# Editing an antibody Fv against the Toprim domain of the phage P4 primase

The target is the Toprim domain of the putative P4-specific DNA primase from Enterobacteria phage P4.

Target sequence: KRLWIAEGYATALTVHHLTGETVMVALSSVNLLSLASLARQKHPACQIVLAADRDLSGDGQKKAAAAADACEGVVALPPVFGDWNDAFT

Starting Fv, with its heavy (H:) and light (L:) chains each numbered sequentially: VH: QLQLQESGPGLVKPSETLTLTCTVSGGSIDFSGYAWVWIRQPPGKGLEWIGHISLPFIINYNPSLKSRVTVSVDTSKNQFSLKLNSVAATDTALYYCARGLTRSVSISFEIWGQGTLVTVSS VL: QSALTQPASVSGSPGQSITISCTGTSSDIGDYDYVSWYQQHPGKAPELMIYKDSKRPSGVSDRFSGSKSGNTASLTISGLQAEDEADYYCSSSAYGGTVVFGGGTKLTVL

Computed backbone of the complex, before any changes:
């Protein structure tokens, strides 16, 4: 069983379109860690996946990695630099 | 215990397409914390990551090979495959398949096949 | 070419400790760019020794330890033994999707 977390709404819609799976939206990077922790609390056996942008600065990846560590989850990045819309539209 | 076995041709002519298959036994191809990976090693040289598939639709490739490489999975056969187009002598290498362990942003190559040597020669 | 720099060779005597370095750019080995280490004996497939910078898989001796400071990861082997003679590779999951290897280090046990 898999549960996705995205920072932004556009990424969440893209992931949901691709997978048909549940995507929670943090709406800001500040909320990402707390949402990930809550998701693990509510779903102790799920695979939790952080859908992060692939950017040159690494900031998005860093924040998603911290959230993934907090919830014992993984980070998924799109295959090209940019966001999930760039990779899958 | 999960095991991986590479199969494919040992000799390929320049400009042709190399196709390799990794057969998984003792377990199933699954994406819950795992990726399915191709790595190569030219004779006497170091390791080079080719690409991997994680979560059934997310594929990442080495940028230096991206224009020529395709990785795919066939879960019904419990196999995943590598296709490398337009091969040259520099593609001669020992080719490994592996199961990657994914944690956070980390991927590490947990279980390896024995490797299969592919020689590109006229 | 490799994006991660390792010394070409290191050597030590039985019982000594040795350290192999793996240096990258801040985009290759930065915060949350995790390093793994592999041991490869001649004619054999590589074996995972360390992942996520410092974690040991089950079955790997606690003589092997990993650390990371700044843009340099280190593999330390204590109590060096003859069977530790092998090639060692580091890898980084740069930007969480592409993987780069170091060029490899040949460890000789004298």

Every structure and binding outcome here is a computed prediction, not a measurement.

## CDR-H3 and CDR-L1

What do H:T102R and H:S104G, both in CDR-H3, do to complex formation, given a starting design with no reliable pose from which to read contacts?

Complex formation is predicted to be disfavoured. Adding a positive charge and loosening the loop yields no dependable pose, so the start remains the best design so far.

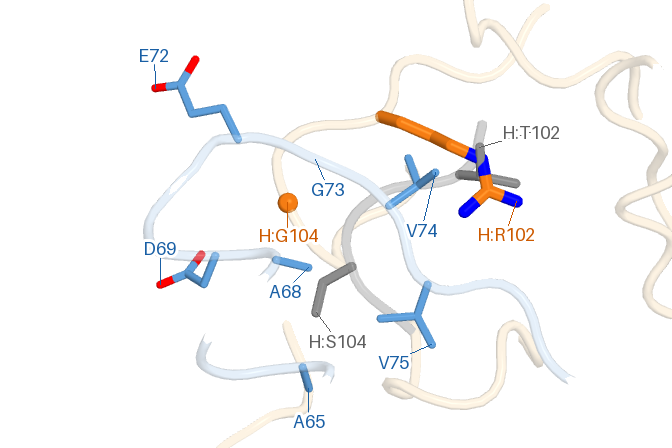
H:S104G and H:T102R are shown near target A68, D69 and G73 to V75, with old side chains gray, new ones orange and target residues blue. Throughout, dashed lines are the polar contacts of just the one model drawn; the text follows the consensus of the predictions, so the two can differ.

Are H:S104I and the CDR-L1 edit L:D31Q, at positions with no assignable contacts, positive, negative or null for affinity?

Negative, the prediction suggests. This candidate gains a branched hydrophobic side chain and loses a negative charge, but its placement is too uncertain to say which matters.

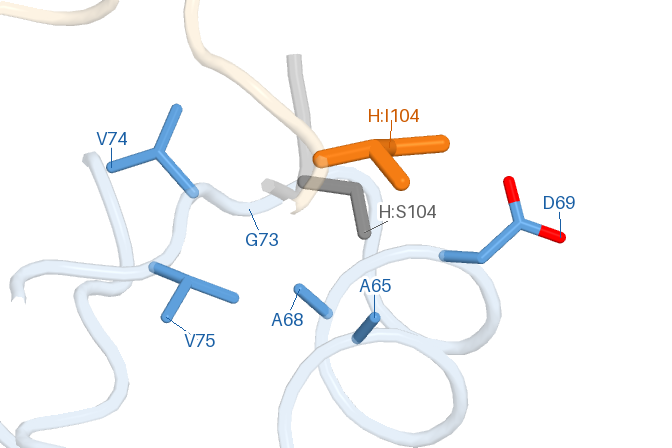
H:S104I is shown with target A65, A68, D69 and G73 to V75.

Is binding weaker or stronger with H:R103H and L:Y34I, which replace an arginine and a tyrosine whose partners are undefined?

Weaker, as modelled. The Fv still has no settled position, so contacts cannot explain the loss.

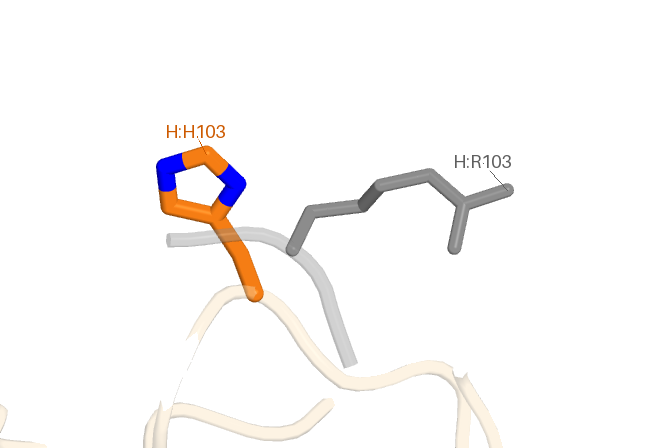
H:R103H is shown with the old binder laid onto the new pose and no target residue near enough to draw.

Which binds more tightly, the unplaced starting design or a candidate with two added aromatics, H:R103W and L:D31Y?

Neither; they are predicted to be about equivalent. A pose does emerge, but H:W103 only grazes target G73 and V74, and L:Y31 finds no lasting partner. The rings probably bury too little surface to help, and the start is retained.

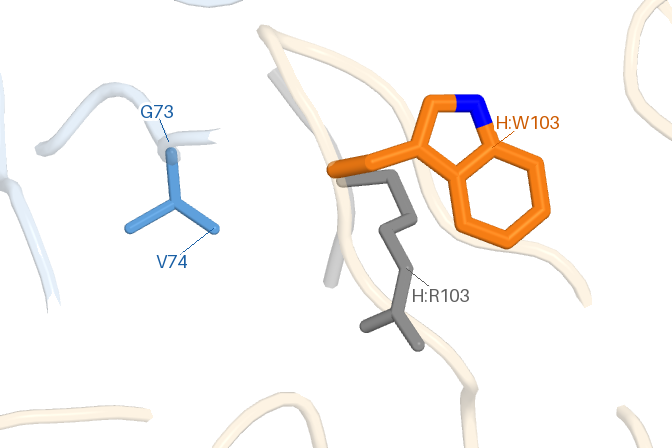
H:R103W is shown beside target G73 and V74.

## CDR-H2 and the surrounding loops

Is it true or false that H:F57E in CDR-H2 and L:Y32D in CDR-L1, again without contacts to go on, would cost binding?

True, binding is predicted to fall. No trustworthy pose appears, though trading two aromatic rings for acids may remove useful packing surface.

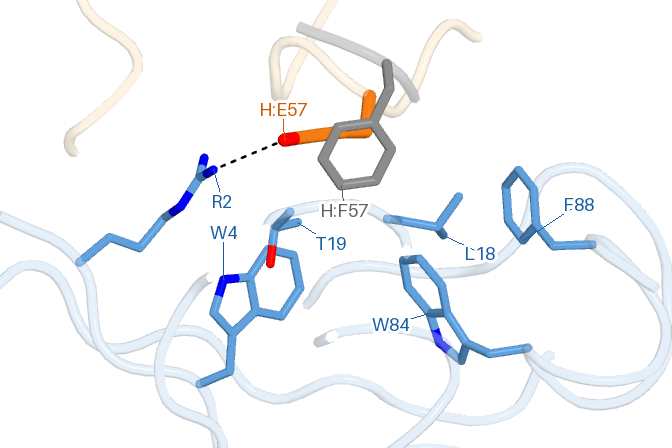
H:F57E is shown with target W4, L18, T19, W84 and F88.

How does complex formation respond when H:N60V in CDR-H2 and L:Y32L put aliphatic side chains into the unplaced starting design?

It is predicted to be disfavoured. The pose stays unresolved and offers no explanation, and both edits are dropped.

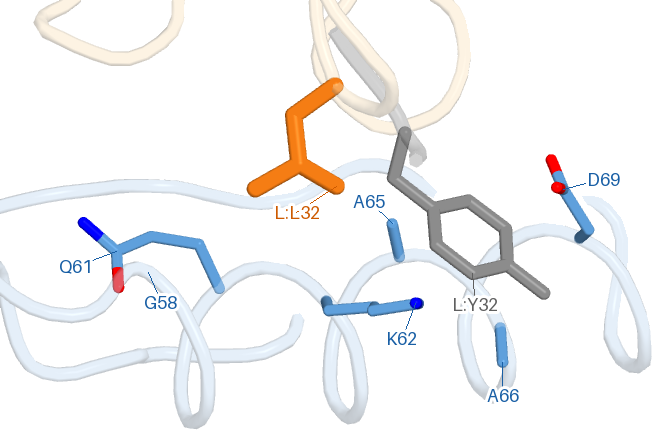
L:Y32L is shown with target Q61, K62, A65, A66 and D69.

How do H:N60D and H:S104G, replacing polar residues with no established contacts, rate for affinity?

Positive, by prediction, and this becomes the best design so far. H:D60 forms a salt bridge with R54 in a target loop, while H:G104 makes backbone-to-backbone hydrogen bonds with target G73 and V75. The acid plausibly anchors CDR-H2 while glycine lets CDR-H3 approach the target strand. Neither edit is isolated, and H:S104G fared worse when paired with H:T102R, so glycine alone is no guarantee.

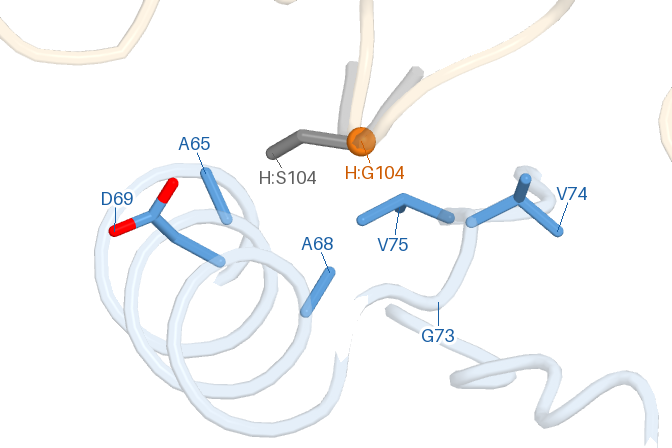
H:S104G is shown with target A65, A68, D69 and G73 to V75.

H:G104 bonds to that target backbone, and L:Y95 in CDR-L3 rests against target Q61 and K62 on a helix. Is binding weaker or stronger with H:G104V and L:Y95D?

Far weaker in the prediction, and the defined pose disappears. Valine may obstruct the close backbone approach, and aspartate cannot supply tyrosine's broad surface; either could be responsible. Neither is kept.

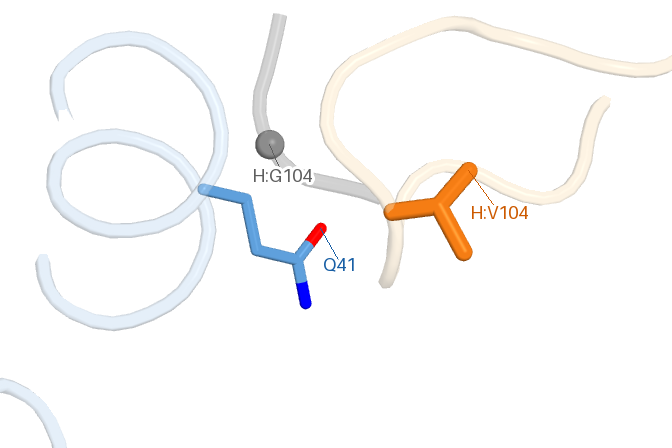
H:G104V is shown with target Q41, the old binder laid onto the new pose.

## The heavy-chain loops against the target's strands and helices

H:S32 in CDR-H1 only brushes target Q47, as H:T102 does target V74. Which binds more tightly, the candidate with H:S32N and H:T102R or the best design so far?

The candidate, by a large predicted margin, and both edits carry forward. H:N32 hydrogen-bonds to target R2, while H:R102 lies against target V74 and hydrogen-bonds to the V75 backbone. H:F57 loses its contact with target W4. Arginine's reach may secure CDR-H3 along the strand. Since H:T102R with H:S104G did not help the start, any benefit seems to depend on context, perhaps the H:D60 salt bridge.

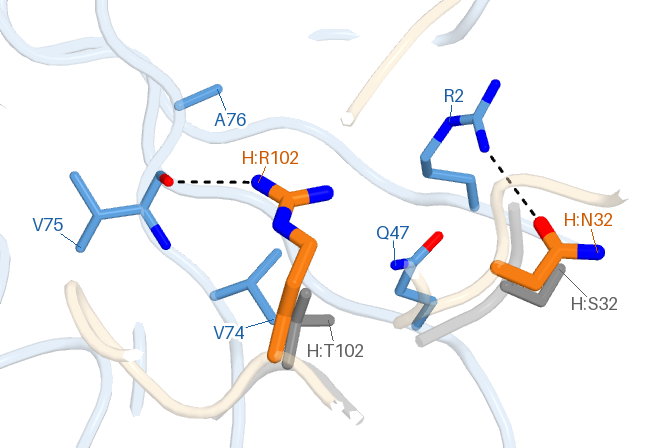
H:T102R and H:S32N are shown with target R2, Q47, V74, V75 and A76.

H:F57 nestles among the target's helical residues L18, T19, W84 and F88, and H:D60 pairs with target R54. Is it true that H:F57G with H:D60N would cost binding?

True, and the predicted loss is large. No reliable pose survives. Removing the ring and neutralising the acid probably releases two anchors at once, though their shares cannot be separated.

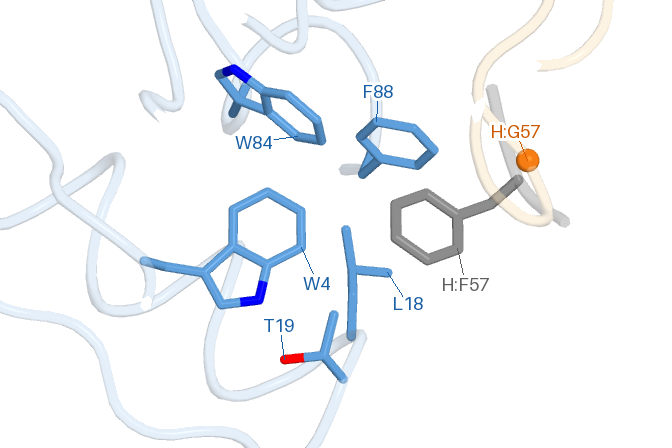
H:F57G is shown with target W4, L18, T19, W84 and F88.

With H:F57 in that same patch and H:I58 against target W84, what do H:F57I and H:I58L do to complex formation?

It is predicted to be disfavoured. H:I57 keeps target L18 and T19 but misses W84 and F88, while H:L58 meets target A76 and W84. New contacts from H:F31, H:L55 and H:K66 to target Q47, R2 and P79, respectively, do not compensate. The patch seems to want a ring's reach as well as hydrophobicity.

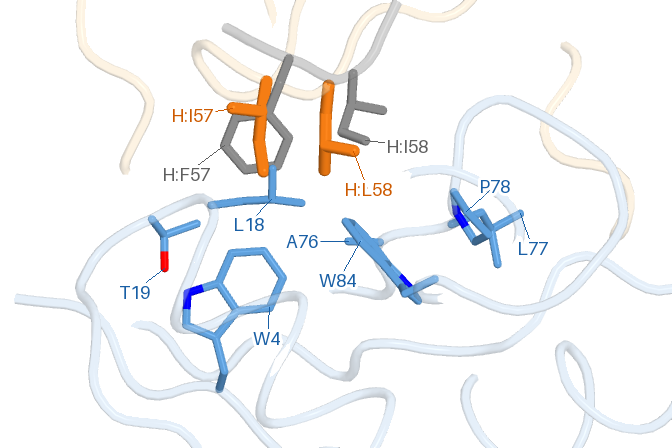
H:F57I and H:I58L are shown with target L18, T19, A76 and W84.

H:G33 in CDR-H1 skims target Q47, and H:L55 in CDR-H2 leans on target W4. Are H:G33L and H:L55F positive, negative or null for affinity?

Null, as computed, so neither is kept. H:L33 sits against target Q47, and H:F55 covers target W4 and V49. Elsewhere, H:F57 regains target W4, H:N32 trades target R2 for a backbone hydrogen bond to Q47, and L:Y95 trades packing against target Q61 for a bond to the D55 backbone. Gains and losses may simply cancel.

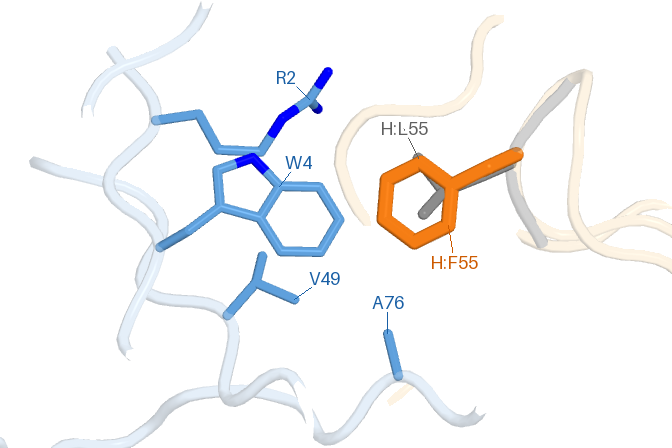
H:L55F is shown with target R2, W4, V49 and A76.

H:N32 bonds to target R2, while H:R103 hardly reaches target G73 and V74. Is binding weaker or stronger with H:N32S and H:R103E?

Neither, in the model, and the best design so far stands. H:S32 only grazes target R2 and Q47, but the H:F31 backbone picks up a hydrogen bond to R2, possibly compensating. H:E103 stays just as peripheral, which may be why the charge reversal is tolerated.

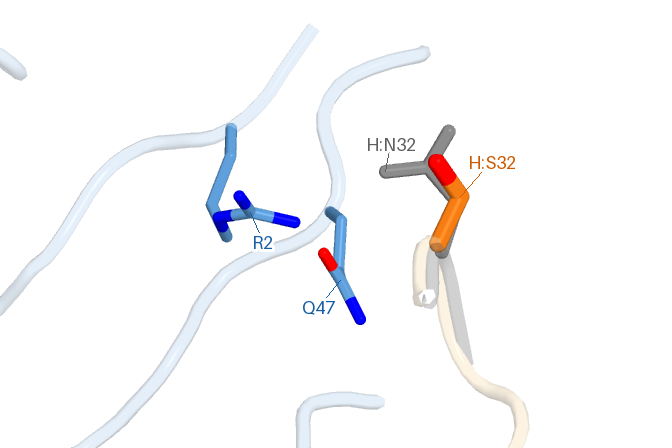
H:N32S is shown with target R2 and Q47.

H:I29 in CDR-H1 has no steady partner on the target, whereas H:F57 contacts target L18, T19, W84 and F88. Does a candidate with H:I29D and H:F57E bind more tightly, or does the best design so far?

The best design so far does, by a wide predicted margin. The candidate cannot be placed with confidence. Burying glutamate in a largely hydrophobic patch is probably costly, in line with the earlier H:F57E candidate, although H:I29D might also disturb its own loop.

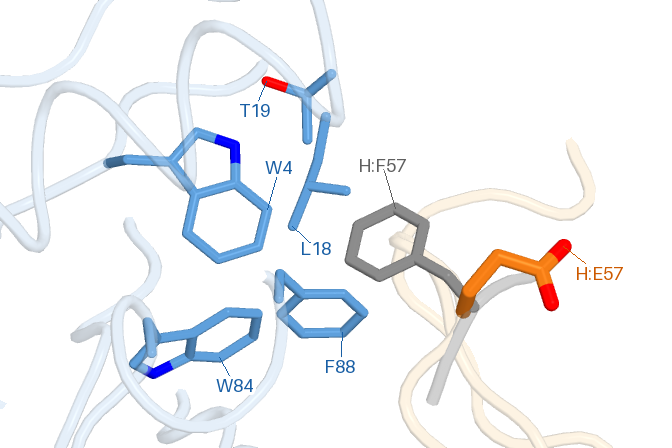
H:F57E is shown amid target W4, L18, T19, W84 and F88.

## The middle of CDR-H3

H:R103 lies at the fringe of target G73 and V74, and H:V105 touches target A65 and V75. True or false: would H:R103S with H:V105L cost binding?

False; a slight gain is predicted, and both edits are kept. H:S103 remains marginal, while H:L105 adds target Q61 and L77 to valine's contacts. Leucine may better fill the space between helix and strand.

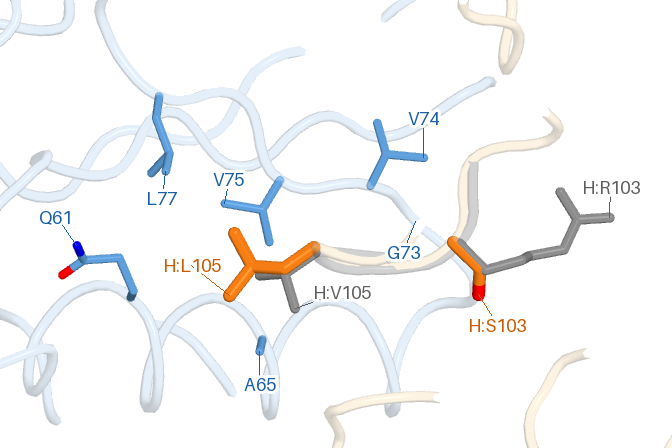
H:V105L and H:R103S are shown with target Q61, A65, G73 to V75 and L77.

With H:N32 bonded to target R2 and H:L105 among target Q61, A65, V75 and L77, how do the reversions H:N32S and H:L105V affect complex formation?

They are predicted to leave it about unchanged and are not adopted. H:S32 merely brushes target Q47, and H:V105 retains only target V75. The thinner contacts do not explain the tie, which suggests that neither H:N32 nor H:L105 is essential.

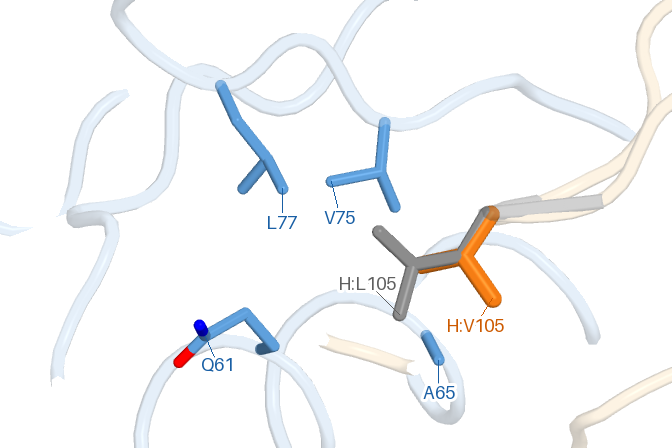
H:L105V is shown with target Q61, A65, V75 and L77.

## The whole interface

The best design overall carries H:S32N, H:N60D, H:T102R, H:R103S, H:S104G and H:V105L, with the light chain unchanged. Its modelled interface is confident, and it is predicted to bind far better than the start.

Final sequence: VH: QLQLQESGPGLVKPSETLTLTCTVSGGSIDFNGYAWVWIRQPPGKGLEWIGHISLPFIIDYNPSLKSRVTVSVDTSKNQFSLKLNSVAATDTALYYCARGLRSGLSISFEIWGQGTLVTVSS VL: QSALTQPASVSGSPGQSITISCTGTSSDIGDYDYVSWYQQHPGKAPELMIYKDSKRPSGVSDRFSGSKSGNTASLTISGLQAEDEADYYCSSSAYGGTVVFGGGTKLTVL

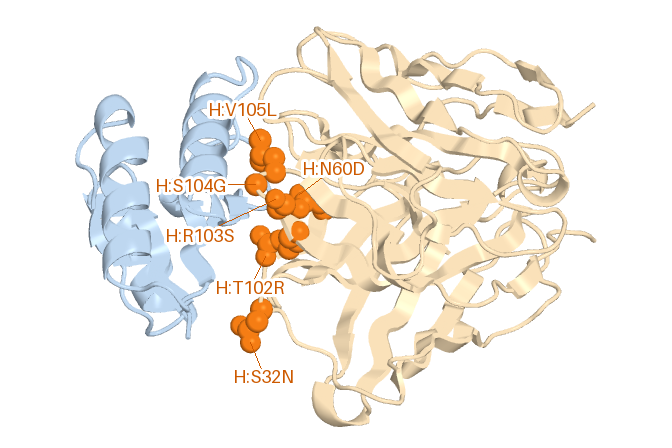
The final complex is shown with the target pale blue, the binder pale orange and side chains that differ from the start as orange spheres.

What does this target want from a binder?

In CDR-H2, the predictions favour an aromatic ring at H:57 against target L18, T19, W84 and F88, hydrophobic neighbours at H:55 and H:58, and an acid at H:60 for target R54. In CDR-H3, they favour arginine at H:102 and glycine at H:104 along target G73 to V75, with leucine or valine at H:105. H:32 accepts asparagine or serine, and H:103 tolerates either charge or a small polar residue. L:Y32, L:Y34 and L:Y95 line the target helix from Q61 to D69, and the L:G96 backbone bonds to target R54.

Because the edits come in pairs, these assignments are inferences. The predictions argue against shrinking or charging H:57, neutralising H:D60, putting branched side chains at H:104, or replacing those light-chain tyrosines with acids or aliphatic residues.